Student: How does a helical binder hold a site that mixes arginines with nonpolar and aromatic side chains? The target is a ChlI/MoxR AAA lid domain-containing protein from Acidobacteriota: MTQIRVDDSLLDYIMAIVEATRHSEFLPIGVSPRGSIALRRAAQALAYYEGRDYCIPDDIKRLVLPVLAHRVIVSSKYSSPHKRSDEAEAILAEILRNIEVPL

Our first baseline is this 90-residue minibinder: MSRRRRRRRRRDREVLEAIEEAFMDALEEFGGILDSPEELEAYIERLADDFEALLAVLAAELGEDVLDRVRRRIRRALDRRAEEFRREEQ

Tutor: It has to accommodate charge while covering greasy surface. All the structures and binding effects we discuss are computed, not measured.

Student: If the baseline acquires Asp25Glu, Phe30Leu and Leu47Asp, which way does binding move?

Tutor: Sharply downward, in the prediction. In the baseline, Asp25 pairs with target Arg34 and Arg71, Phe30 rests on target Arg71 and Ile73, and Leu47 meets target His70. The variant has no reliable placement. Burying a charge at position 47 may be costly, but no mutation is isolated.

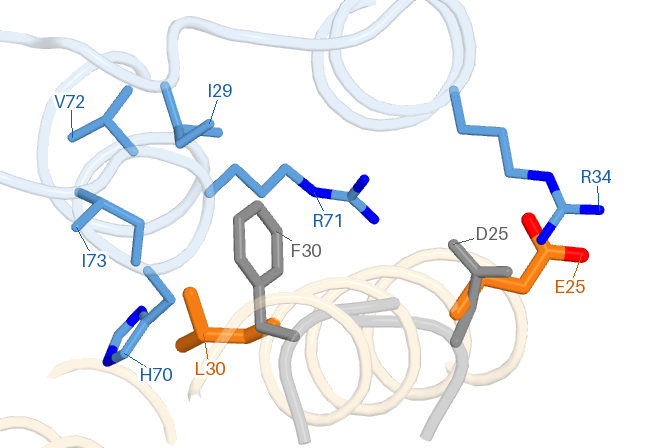
Phe30Leu and Asp25Glu near target Arg34, Arg71 and Ile73, with old side chains gray, new ones orange and target residues blue. Dashes in these pictures mark polar contacts in a single prediction; the discussion ignores those that don't recur across predictions.

Student: Does binding survive Arg46Lys intact?

Tutor: No, predicted binding weakens greatly. Arg46, on the binder's second helix, touches target Ala69 and Ser85, hydrogen-bonds to the Ser85 backbone and forms a salt bridge with Glu89. Lysine keeps the charge yet yields no dependable complex, suggesting that arginine's reach or shape matters.

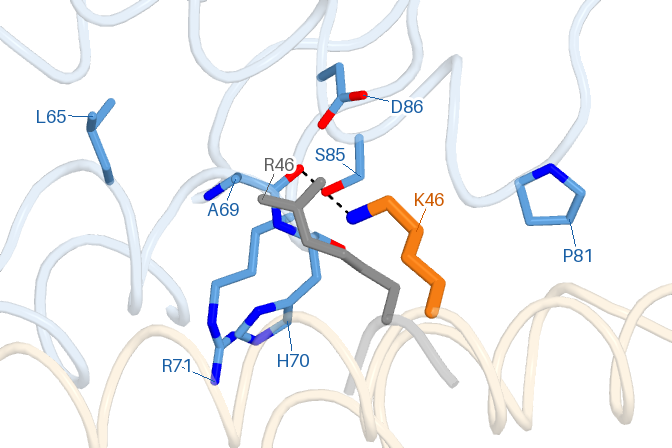
Arg46Lys beside target Ala69 and Ser85.

Student: Is Arg46Phe an improvement?

Tutor: No, it is a large predicted step backward, with uncertain docking. A phenyl ring can pack, but cannot reproduce arginine's polar bonds.

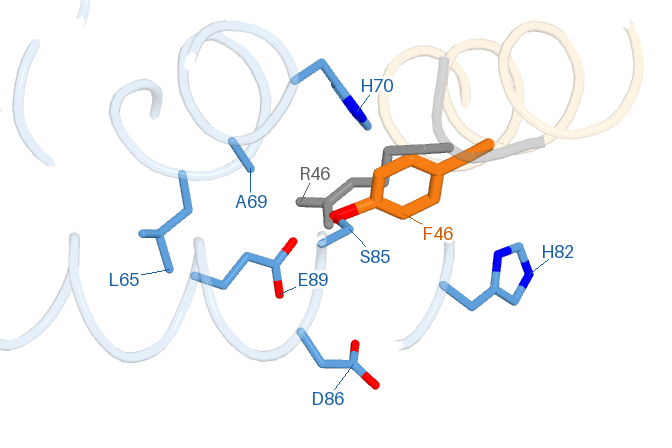
Arg46Phe near target Ala69, Ser85 and Glu89.

Student: Does Ala26Pro give the target a stronger partner?

Tutor: No, a far weaker one, as modelled. Proline keeps alanine's contact with target Arg71 and adds His70. However, binder Asp12 loses target Tyr49 and binder Asp25 stops packing against target Arg34, though binder Glu14 gains target Tyr48. Lacking a backbone NH, proline may distort the first helix.

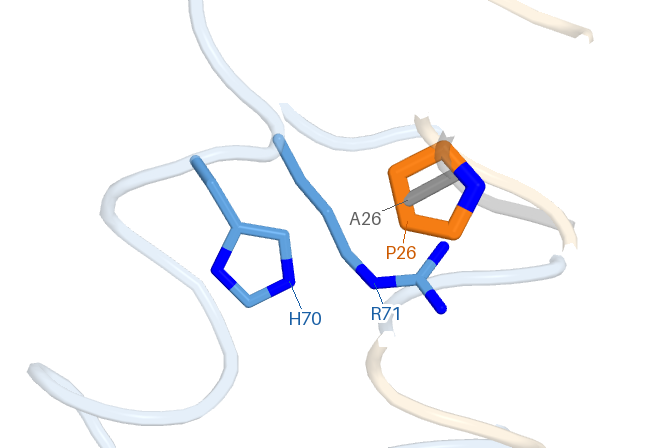
Ala26Pro against target His70 and Arg71.

Student: Characterise the outcome of Tyr43Asp.

Tutor: Severely impaired binding is predicted. Tyr43, in the binder's second helix, lies against target His70 and hydrogen-bonds to its backbone. Aspartate is probably too short for either role, and no clear binding mode emerges.

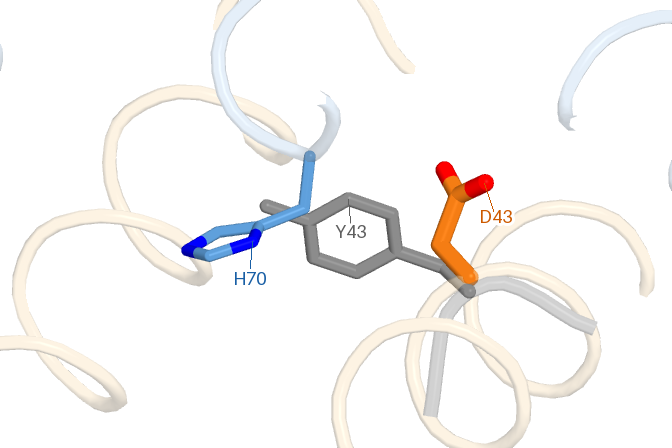
Tyr43Asp beside target His70, overlaid on the baseline's pose.

Student: How does a design with Asp25Glu, Ala42Ser and Arg46Leu compare?

Tutor: It is expected to underperform badly, and its placement is unresolved. The mutations affect binder Asp25's salt bridges, binder Ala42's contact with target Pro81, and binder Arg46's polar bonds. Losing arginine could suffice, judging by the single replacements.

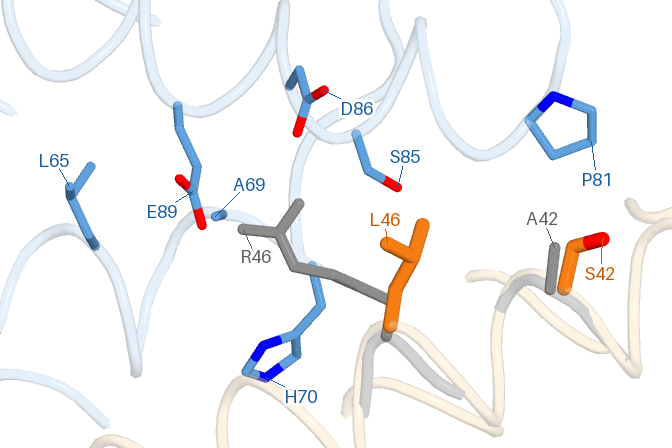
Arg46Leu and Ala42Ser near target Pro81, Ser85 and Glu89, overlaid on the baseline's pose.

Student: Where would Ile44Thr with Arg46Gln move binding?

Tutor: Far downward, by prediction, with no convincing fit. Binder Ile44 has no consistent target contact, though threonine might unsettle its helix. Glutamine can hydrogen-bond but offers target Glu89 no countercharge. Either mutation could contribute.

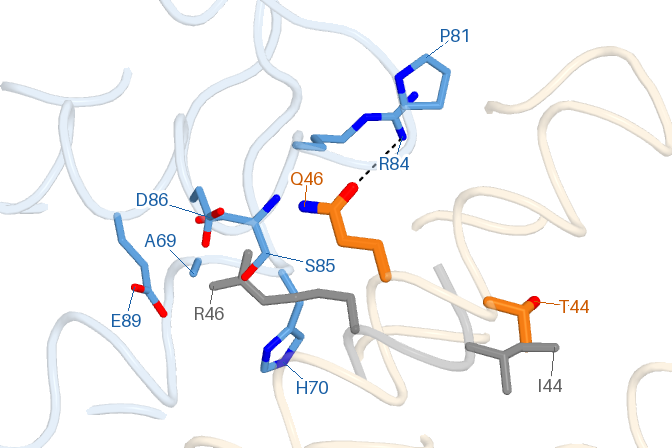
Arg46Gln and Ile44Thr with target Ala69, Ser85 and Glu89.

Student: Does binding withstand Arg46Tyr?

Tutor: No, modelled binding falls steeply, leaving no trustworthy arrangement. A ring bearing a hydroxyl apparently cannot replace the guanidinium group near target Ser85.

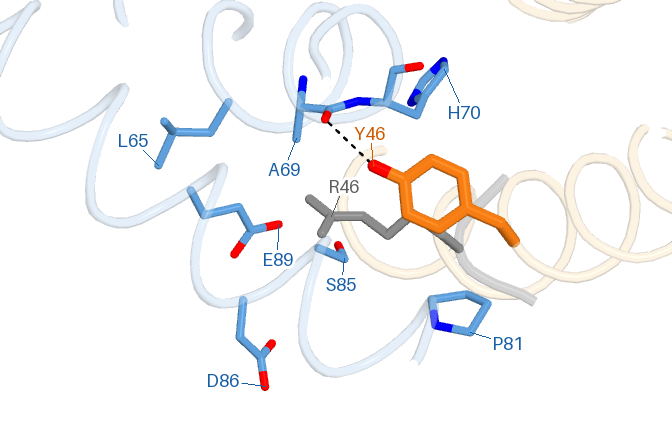
Arg46Tyr near target Ala69, Ser85 and Glu89.

Student: Are Ala26Asp, Ala42Glu and Glu61Arg together an improvement?

Tutor: No, they are a major predicted setback. The new Asp26 pairs with target Arg71 and hydrogen-bonds to His70, the new Glu42 pairs with target Arg84, and Arg61, in a binder loop, bonds to target Tyr49's backbone. Binder Glu29 also gains a salt bridge with target Arg34. But target Arg71 loses its bonds to binder Asp25 and the Ala22 backbone, so the added pairs may displace better ones.

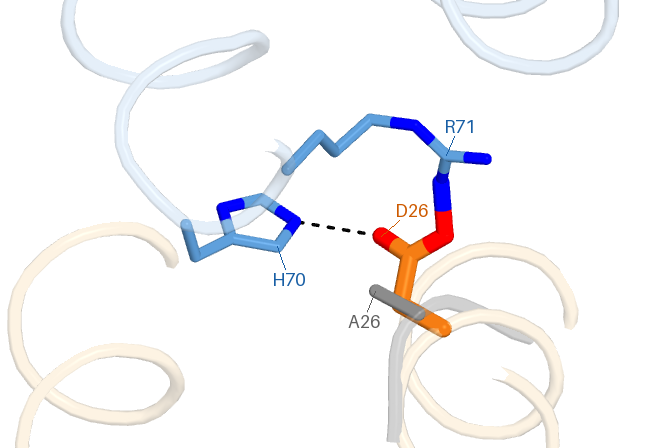
Ala26Asp against target His70 and Arg71.

Student: Does Arg46Met make a stronger partner?

Tutor: No, a much weaker one is predicted, without a settled orientation. Methionine is long and flexible, but presumably misses the charged tip that engages target Ser85 and Glu89.

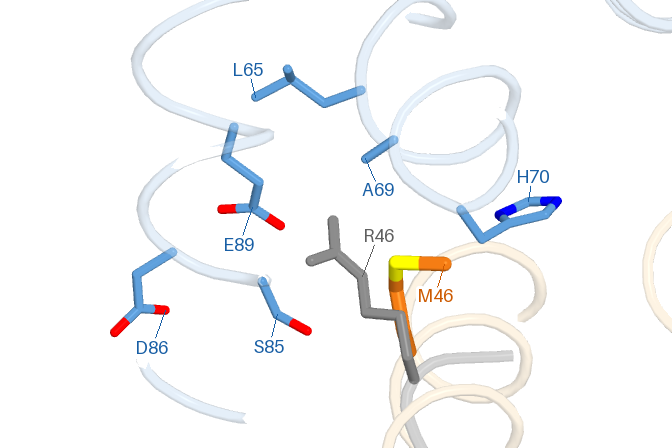
Arg46Met near target Ser85 and Glu89, overlaid on the baseline's pose.

Student: Describe the outcome of Glu29Trp.

Tutor: Computed binding is heavily impaired. Glu29, on the binder's first helix, hydrogen-bonds to target Ser32 and pairs with Arg71. Tryptophan trades that charge for bulk, which may explain why no credible complex appears.

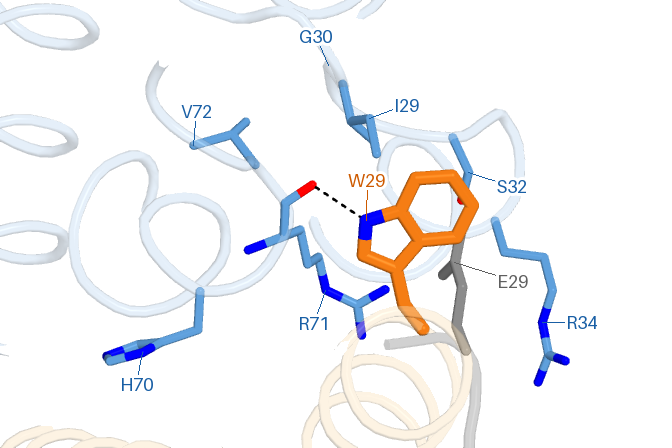
Glu29Trp near target Ser32, Arg34 and Arg71.

Student: Evaluate Ala26Gly, Phe30Arg and Leu54Tyr against the baseline.

Tutor: The design is predicted to fall far short, and its docking is uncertain. Glycine may loosen the helix, and arginine brings like charge toward target Arg71. Tyrosine may crowd target Leu63, Pro66 and Val67, which binder Leu54 only grazes. These effects cannot be separated.

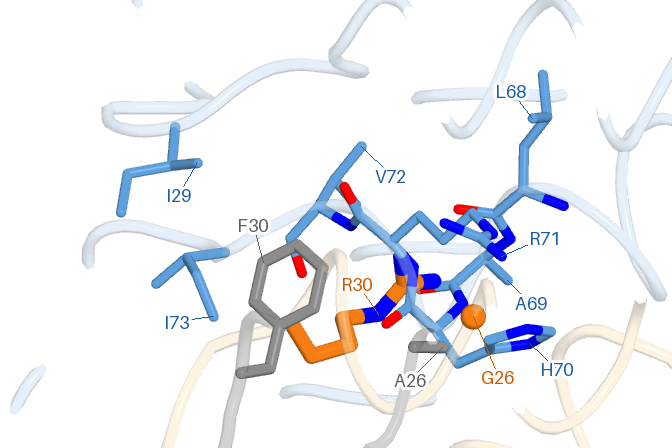
Phe30Arg and Ala26Gly near target Arg71 and Ile73, overlaid on the baseline's pose.

Student: Suppose the baseline acquires Phe30Met, Ile33Tyr and Val57Ile. Which way does binding go?

Tutor: Upward, in the prediction, so this becomes the baseline. Met30 keeps phenylalanine's contacts with target Arg71 and Ile73 and adds Val72. Tyr33 covers target Ile29 and Ile73, where isoleucine merely brushes Ile29. On the second helix, Ile57 retains target Leu46 and Leu63 and reaches Arg62. Binder Asp12 also shifts its hydrogen bond from target Tyr49 to Tyr48. Broader packing plausibly helps, though no single mutation can take the credit.

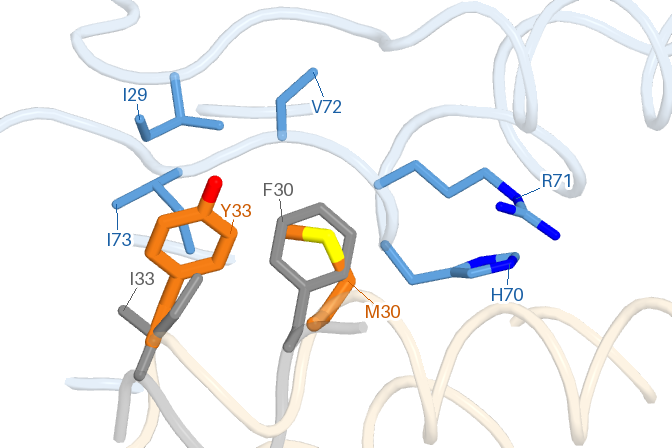
Phe30Met and Ile33Tyr against target Ile29, Arg71, Val72 and Ile73.

Student: Does this baseline's binding survive Glu29Asn?

Tutor: No, it is expected to weaken drastically. Binder Glu29 now leans on target Arg34 besides bonding to Ser32 and Arg71. Shorter, neutral asparagine gives no reliable fit. Together with the tryptophan result, that suggests a need for a well-placed carboxylate.

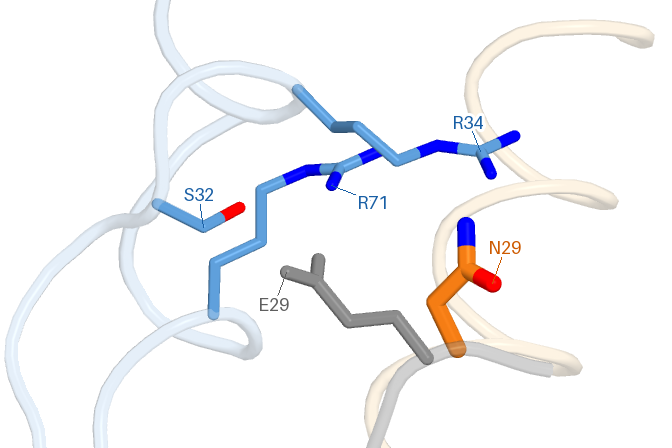
Glu29Asn near target Ser32, Arg34 and Arg71.

Student: Is Ala22Leu with Leu54Val an improvement?

Tutor: Yes, a predicted improvement, and both join the baseline. Leu22 keeps the backbone hydrogen bond to target Arg71 while reaching the target's helical Ala38, Arg41 and Ala42. Val54, though smaller, settles against target Leu63 and Pro66, which leucine only skims. Binder Ile19 gains target Ala42, and the hydrogen bond to target Tyr48 passes from binder Asp12 to Glu14, while binder Leu58 loses target Ala45. Better nonpolar fit at either mutated position could be responsible.

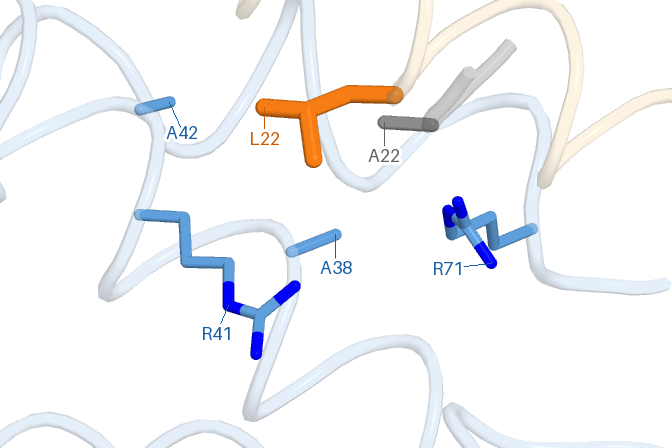
Ala22Leu with target Ala38, Arg41, Ala42 and Arg71.

Student: Does Leu58Ile give the target a stronger partner?

Tutor: Yes, a stronger one as modelled, and the mutation is kept. Leu58, on the binder's second helix, touches target Leu46 and Tyr49, whereas isoleucine meets target Ala45, Leu46 and Leu63. Binder Ile19 and Ile57 give up target Ala42 and Leu46, respectively. Since size is unchanged, isoleucine's branching probably suits this patch better.

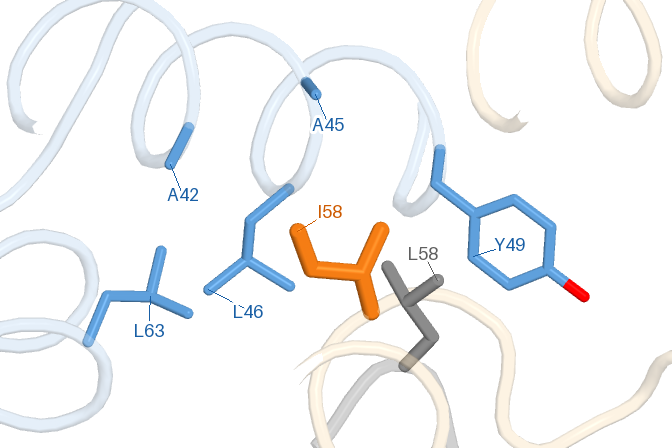
Leu58Ile among target Ala45, Leu46, Tyr49 and Leu63.

Student: Which design is best overall?

Tutor: The one carrying Ala22Leu, Phe30Met, Ile33Tyr, Leu54Val, Val57Ile and Leu58Ile, predicted to bind far better than the start: MSRRRRRRRRRDREVLEAIEELFMDALEEMGGYLDSPEELEAYIERLADDFEAVLAIIAAELGEDVLDRVRRRIRRALDRRAEEFRREEQ

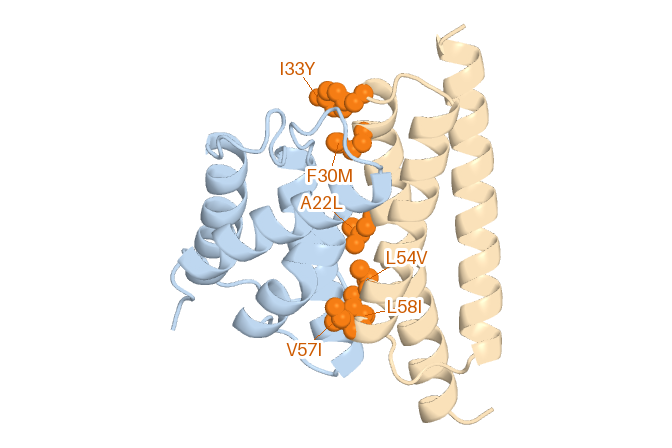
The final complex, with the target pale blue, the binder pale orange and side chains that differ from the start as orange spheres.

Student: What does this target want from a binder?

Tutor: The predictions favor a preserved polar centre with close-fitting packing around it. Binder Asp25 and Glu29 present acids to target Arg34 and Arg71, while binder Phe23, Tyr43, Leu47 and Asp50 surround target His70. Arginine is favored at binder position 46, although only its packing against target Ser85 persists in the final model, so contacts do not fully explain that preference.

Around this centre, the favored binder combination has Leu22 over the target's alanines, Met30 and Tyr33 against its nonpolar loop residues, and branched Val54, Ile57 and Ile58 around target Leu63. The predictions argue against replacing binder Glu29, Tyr43 or Arg46, putting proline at position 26, or adding salt bridges at the expense of existing bonds to target Arg71.